# A nanobody against a leaf beetle Longitudinals lacking protein-like target

The target is a Longitudinals lacking protein-like sequence from the leaf beetles (Chrysomelidae), possibly a single domain of the protein. The binder is a 118-residue nanobody.

Target sequence: MEDSELFGLRWDNYQSNLAASLYSLYKDMELCDVTISADGKSLRAHKNVLSVCSPYFKELFMANPGKDTTIILHGVDYNTLCSILEFIYQGEVTICQEEYEQFIRVAETLKLQGPTNNSSSLSSVNWIYNIGFTFIKM

Starting nanobody: QVQLVESGGGLVRPGGSLRLSCAASGSISDFQFMGWYRQAPGKQRELVARIRRLGGTLYADSVKGRFTISRDNAKNAVYLQMNSLKPEDTAVYYCNAYKGFSEGTNYWGQGTQVTVSS

In silico complex, binder last:
């Protein structure tokens, strides 16, 4: 029977497993192809992940297709850079009030794509304070 | 369930130094950030220092330049080096660990007393 020669194979949880694997590469700084520097400190990242999440990075890398790219973020502290990368790789980040202004400014400069099309910026405060979690204000 | 145990507190003279340690019962690489808070008698608990998974730090203005937070993933520990201590640094210091929105979980240690007095 001709139809019995077909085999359907599925990778269960493919999308969630792929996202977790990319995050694992980030945590271990494996297969990185770009250096991001802020406030005199540097970390390694992945051009493809940055480009998918940030039209700013996508245009930058397309215009400068060299192998060893270093991006210097002027006026950005290293803690904010770490927070931005956490957001890019995990889709969530928790920041305090003191971090908010710089985080939002950098996210807007990078044109980070939020969770919906109806957001003109990352100005939604709700994802900073969720219902089940409260930061103690300092 | 993760347990956090602080150590290194004590009595010290103004200008002295202490090093606080926070040992975790599990991998600290699973936390989005860890940090130190403090609470003096009659005051609200306040952030002292926080360190993110990749090493980004945040300090309260009152301790910036005097305190240094660090982490050691291999030892599952976070440290607070406190230099140039002042009487206003007297408080119970608590270790904190936060996983993220999904868990909604803040883990707290029991606290260690730091007293800065002549």
């Amino acid at each position: 029977m001709e139809d019995s020669e077909l085999f359907g194979l599925r990778w269960d949880n493919y999308q969630s497993n792929l996202a977790a694997s990319l995050y694992s590469l980030y945590k271990d700084m494996e297969l990185c192809d770009v250096t991001i520097s802020a406030d005199g400190k540097s970390l390694r990242a992945h051009k493809n992940v940055l480009s998918v999440c940030s039209p700013y990075f996508k245009e930058l890398f397309m215009a400068n297709p060299g192998k060893d790219t270093t991006i210097i973020l002027h006026g950005v502290d290293y803690n904010t850079l770490c927070s931005i990368l956490e957001f890019i790789y995990q889709g969530e980040v928790t920041i305090c009030q003191e971090e908010y202004e710089q985080f939002i400014r950098v996210a807007e400069t990078l044109k980070l794509q939020g969770p919906t099309n109806n957001s003109s910026s990352l100005s939604s405060v709700n994802w900073i304070y969720n219902i089940g979690f409260t930061f103690i204000k300092m | 369930q993760v347990q956090l145990v602080e150590s290194g507190g004590g009595l010290v003279r103004p200008g002295g130094s202490l090093r606080l340690s926070c040992a975790a019962s599990g991998s600290i690489s699973d936390f989005q950030f860890m940090g130190w808070y403090r609470q003096a008698p009659g005051k609200q608990r306040e952030l002292v220092a926080r360190i993110r998974r990749l090493g980004g730090t945040l300090y309260a203005d009152s301790v910036k330049g005097r305190f240094t937070i660090s982490r050691d993933n291999a030892k599952n520990a976070v440290y607070l080096q406190m230099n140039s201590l002042k009487p206003e640094d007297t408080a119970v210091y608590y270790c904190n660990a936060y996983k993220g929105f999904s868990e909604g979980t803040n883990y707290w240690g029991q606290g260690t007393q730091v007293t800065v007095s002549s």

The site combines helical target residues, including Tyr23, Tyr26, Tyr78, Cys82, Glu86 and Glu99, with Leu43 on a strand and a loop from Glu92 to Cys96. The nanobody meets it with all three binding loops, CDR1, CDR2 and CDR3. Numbering is sequential along each chain and follows no antibody scheme.

Every structure and outcome here is a computed prediction, with no laboratory measurement behind it. Each step mutates one nanobody residue in the incumbent, the best design so far, and is judged against that design.

## CDR2 and CDR3 at the target's helices and loop

The first step, G56N, scores far below the starting design. The binder's Gly56, in CDR2, only grazes the target's Tyr78, Asn79 and Cys82, and with asparagine the complex has no reliable placement. A side chain may crowd the helix or disturb a turn that needs glycine.

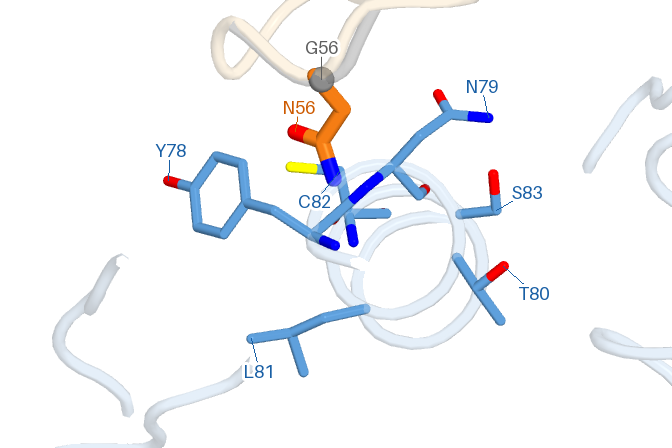
G56N laid onto the earlier pose near target Tyr78, Asn79 and Cys82, with the old side chain gray, the new one orange and target residues blue. In every panel, a dashed line is a polar contact in that particular model; some don't hold up in repeat predictions, and the text doesn't count them.

In CDR3, Y98E is predicted to weaken binding greatly. The binder's Tyr98 lies against target Thr94 and hydrogen-bonds to it, whereas the glutamate variant yields no trustworthy pose. A shorter, charged side chain probably cannot replace the ring and its hydroxyl.

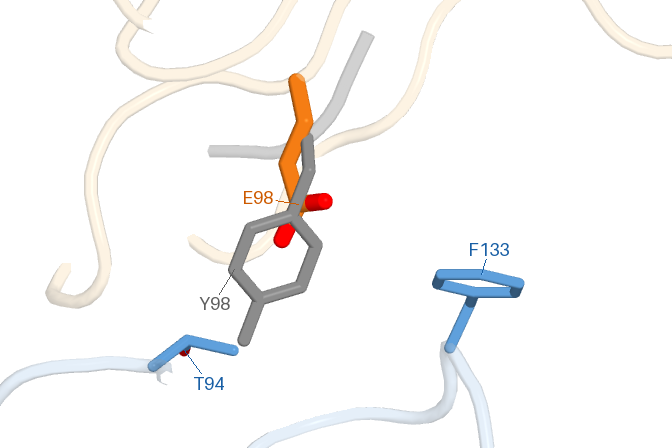
Y98E with target Thr94 and Phe133.

G56H also underperforms badly in silico. Glycine's light touch on the target's Tyr78 to Cys82 stretch gives way to an uncertain binding mode, suggesting that a ring fits no better than an amide.

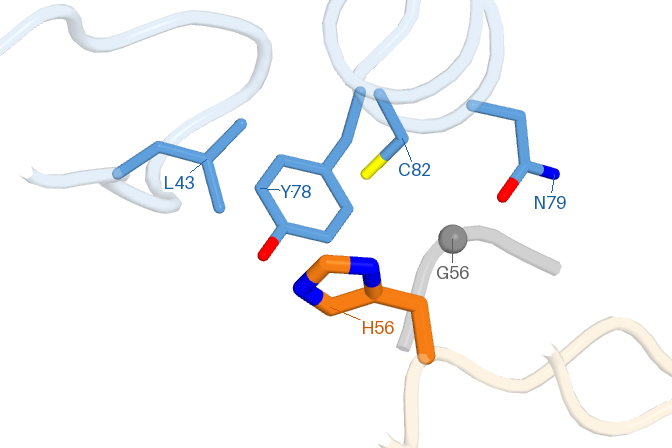
G56H with target Leu43, Tyr78, Asn79 and Cys82.

One position earlier, G55S is computed to be highly unfavorable. The binder's Gly55 merely brushes target Tyr78, yet even serine leaves the docking unresolved. So faint a contact explains little, and the cause may be the loop's shape, since glycine allows backbone angles that strain other residues.

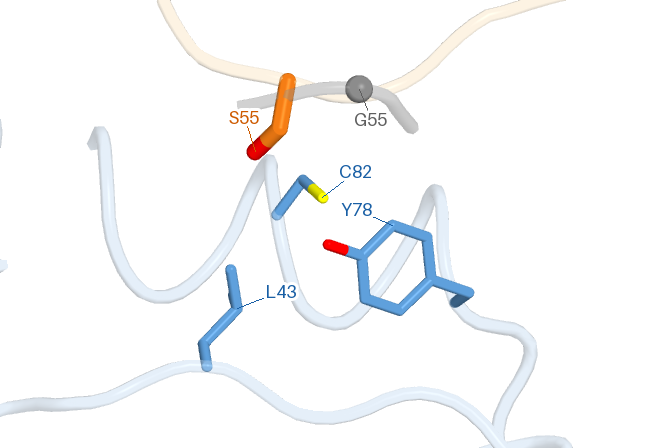
G55S with target Leu43, Tyr78 and Cys82.

With R52A, predicted affinity decreases sharply. The binder's Arg52 rests against target Ser83, hydrogen-bonds to it and to the Thr94 backbone, and forms a salt bridge with Glu99. Alanine has neither the reach nor the charge to tie these together, and no dependable pose emerges.

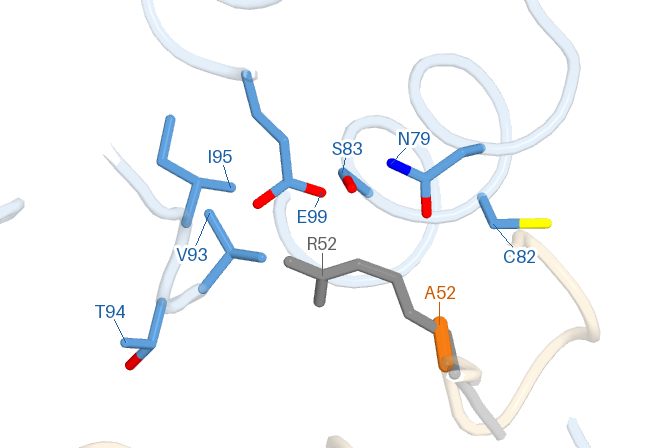
R52A laid onto the earlier pose, with target Ser83, Thr94 and Glu99.

G56E scores far below the incumbent. Putting an acid where glycine skims target Asn79 and its neighbors again leaves the complex poorly defined, which hints that the trouble is having a side chain there.

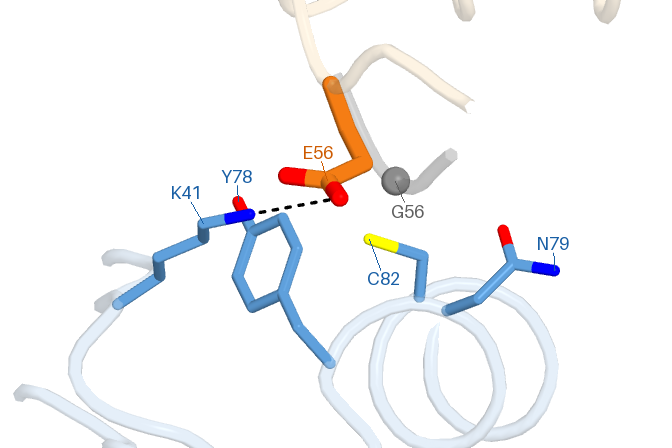
G56E with target Lys41, Tyr78, Asn79 and Cys82.

The mutation R53K is predicted to weaken binding severely. The binder's Arg53 lies along target Tyr23 and Lys27, hydrogen-bonds to Tyr23 and pairs with Glu86. Lysine keeps the charge but gives no convincing pose, so arginine's flat guanidinium group, able to donate hydrogen bonds in several directions, is probably what counts.

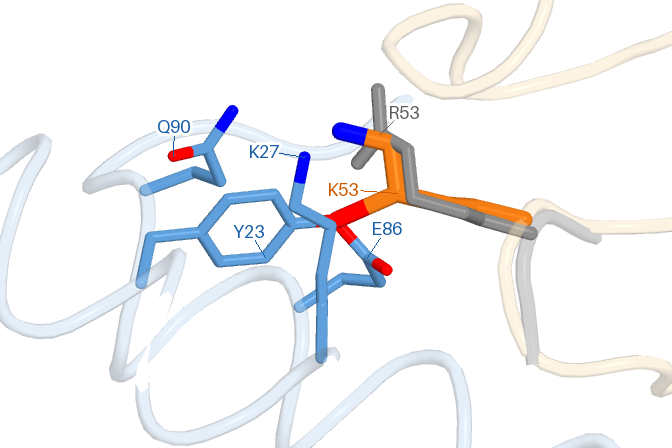
R53K with target Tyr23, Lys27 and Glu86.

R52Y underperforms in silico by a wide margin. Arginine's links to target Ser83, Thr94 and Glu99 are replaced by no clear arrangement. Taken with alanine, this suggests that bulk and a hydroxyl cannot stand in for a flexible, positively charged donor.

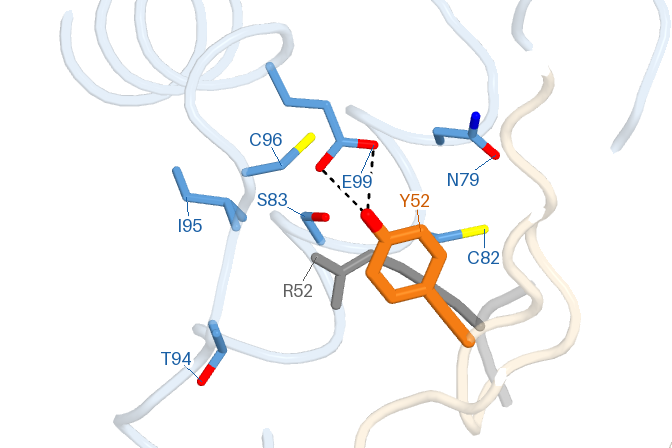
R52Y with target Ser83, Thr94 and Glu99.

## CDR3 beside the target's Glu92

S102P scores about level with the incumbent. The binder's Ser102 is in only marginal contact with target Glu92, and proline makes no lasting contact. The pose shifts and Gln32, in CDR1, gains a hydrogen bond to Glu92, perhaps offsetting any loss. The starting design remains the incumbent.

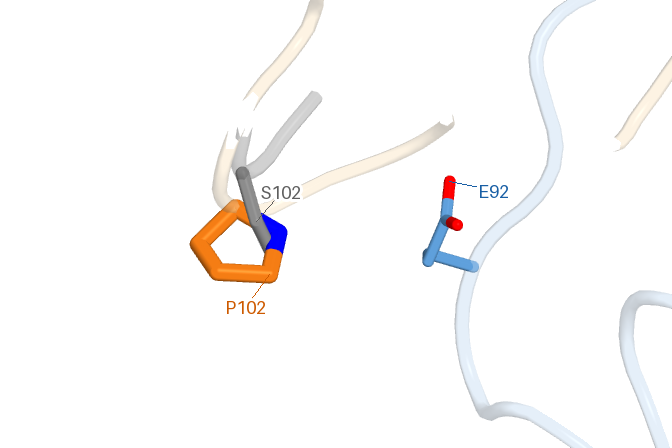
S102P with target Glu92.

F101Y outperforms the starting design in silico and becomes the incumbent. Both phenylalanine and tyrosine hydrogen-bond to target Glu92 through their backbone, so this contact does not explain the gain. The added hydroxyl may suit a partly exposed ring or help settle CDR3.

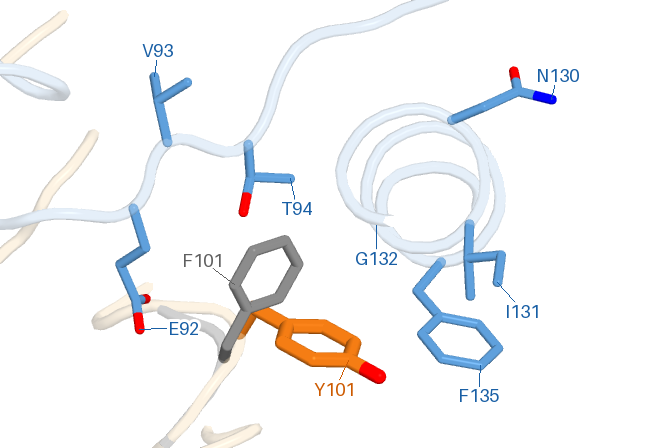
F101Y with target Glu92, Val93 and Thr94.

At the same position, Y101D is computed to be strongly unfavorable. The backbone hydrogen bond to target Glu92 fades to a glancing contact. The binder's Ser102 loses the hydrogen bonds it makes to Glu92 in the new incumbent, and its Leu54 comes away from target Cys82. Repulsion between the acids and loss of the ring are both plausible causes.

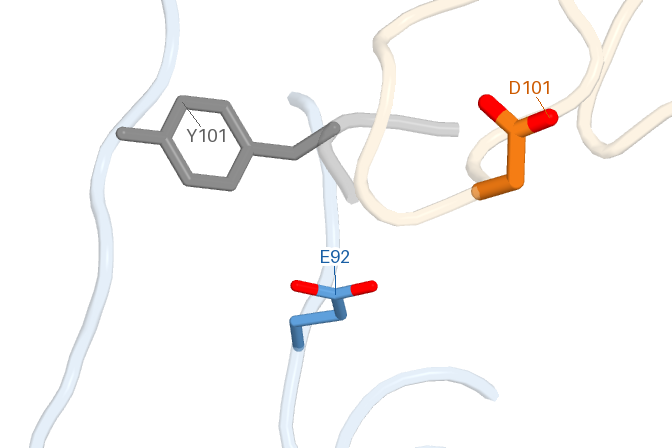
Y101D with target Glu92, the old binder laid onto the new pose.

## Around the target's Glu99, Thr94 and Tyr26

Predicted affinity decreases with R50M. The binder's Arg50, in CDR2, forms a salt bridge with target Glu99, which neutral methionine scarcely reaches. Arg52 gains a hydrogen bond to target Asn79 and Leu58 settles against Cys96, but Arg52 loses its packing on Ser83 and Leu54 its packing on Cys82. The new contacts apparently do not repay these losses and the missing charge pair.

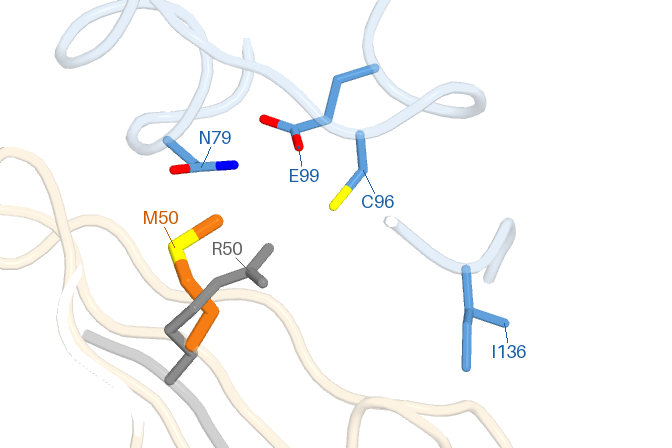
R50M with target Asn79, Cys96 and Glu99.

G56R scores far below the incumbent, and the nanobody again finds no credible position. Amide, ring, acid and base have now fared alike in place of glycine beside target Tyr78, Asn79 and Cys82, pointing to space or backbone geometry more than charge.

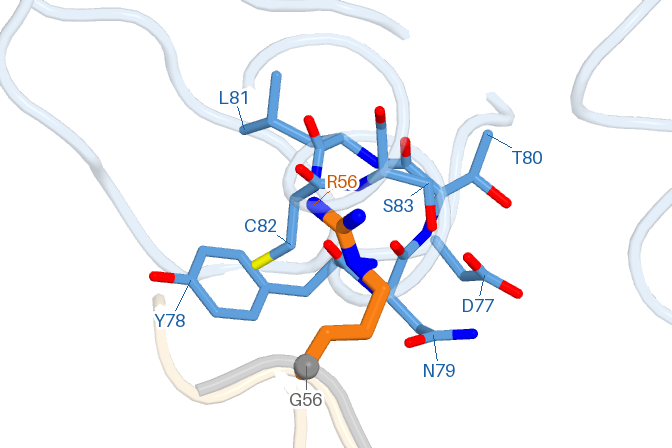
G56R laid onto the earlier pose, with target Tyr78, Asn79 and Cys82.

Y98F is predicted to weaken binding drastically. Phenylalanine retains the ring that lies on target Thr94 but lacks the hydroxyl, and the pose becomes uncertain. Together with the glutamate result, this suggests that Thr94 needs a hydrogen-bonding partner held as tyrosine holds it.

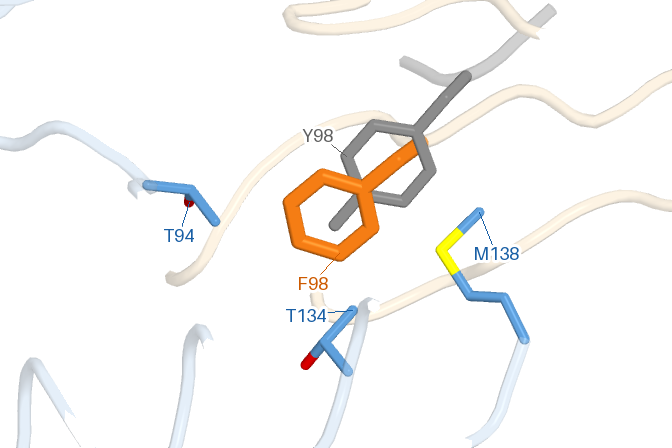
Y98F with target Thr94, Thr134 and Met138.

L54M is computed to be favorable and joins F101Y in the incumbent. The binder's Leu54, in CDR2, nestles against target Tyr26, Leu43 and Cys82, with a backbone hydrogen bond to Tyr78. Methionine keeps these except for the Cys82 contact, while Arg52 gains a hydrogen bond to target Asn79. An unbranched, flexible chain may seat the loop better on this hydrophobic patch. The new bond alone is an incomplete explanation, since it also appears with R50M.

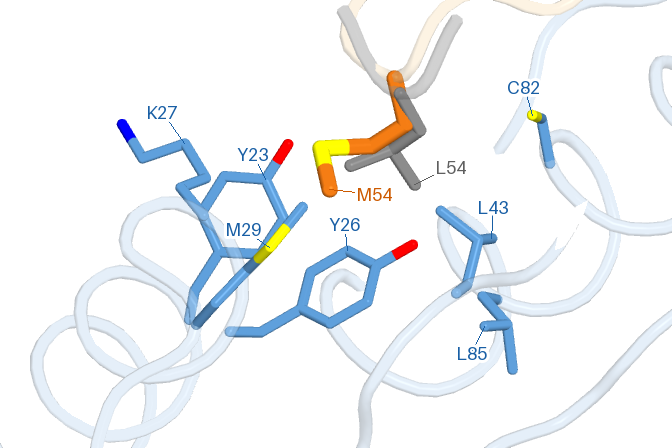
L54M with target Tyr26, Leu43 and Cys82.

R50E underperforms heavily in silico. The salt bridge to target Glu99 disappears, and the new glutamate just grazes target Phe133 in a shifted pose. The binder's Arg52 now leans on Asn79 without hydrogen-bonding to it, Tyr101 leans on Glu92, and Gln32 loses its packing against Glu86 and Val93. Reversing the charge costs more than removing it, consistent with repulsion from Glu99.

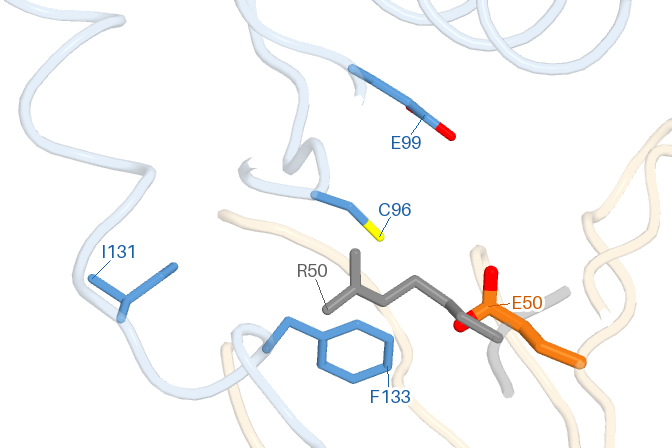
R50E with target Cys96, Glu99 and Phe133.

## The complete interface

The best design carries L54M/F101Y. It scores far above the starting nanobody, although its predicted interface is only moderately confident.

Final nanobody: QVQLVESGGGLVRPGGSLRLSCAASGSISDFQFMGWYRQAPGKQRELVARIRRMGGTLYADSVKGRFTISRDNAKNAVYLQMNSLKPEDTAVYYCNAYKGYSEGTNYWGQGTQVTVSS

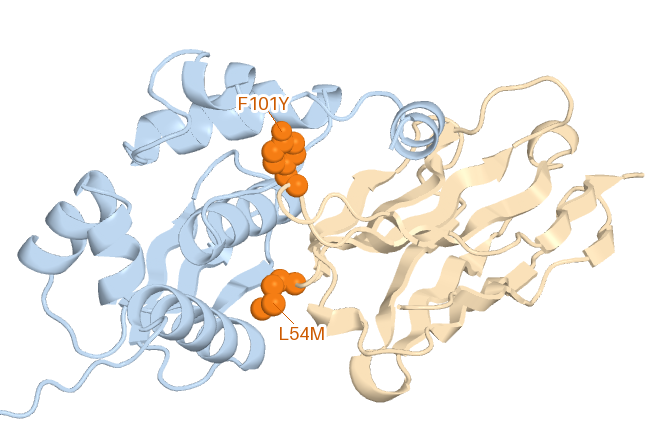
The final complex, with the target pale blue, the binder pale orange and the side chains changed by L54M/F101Y as orange spheres.

The predictions favor a CDR2 that answers the target's glutamates with arginines. Binder Arg50 and Arg52 pair with Glu99, and Arg52 also hydrogen-bonds to Asn79, Ser83 and the Thr94 backbone. Binder Arg53 joins Glu86 and Tyr23. The hydrophobic patch at target Tyr26 and Leu43 prefers methionine to leucine at position 54, followed by glycines at 55 and 56.

Along the target's loop, the predictions favor tyrosine at binder position 98, for Thr94, and at 101, beside Glu92. Binder Ser102 also hydrogen-bonds to Glu92, though proline is tolerated there in the starting design. The binder's Gln32, Phe33 and Leu58 add contacts but remain untested.

The changes computed to be worth avoiding are side chains at 55 or 56, acids at 50, 98 or 101, and replacement of the three arginines. Even lysine at 53 and phenylalanine at 98, which look conservative, are predicted to weaken binding greatly.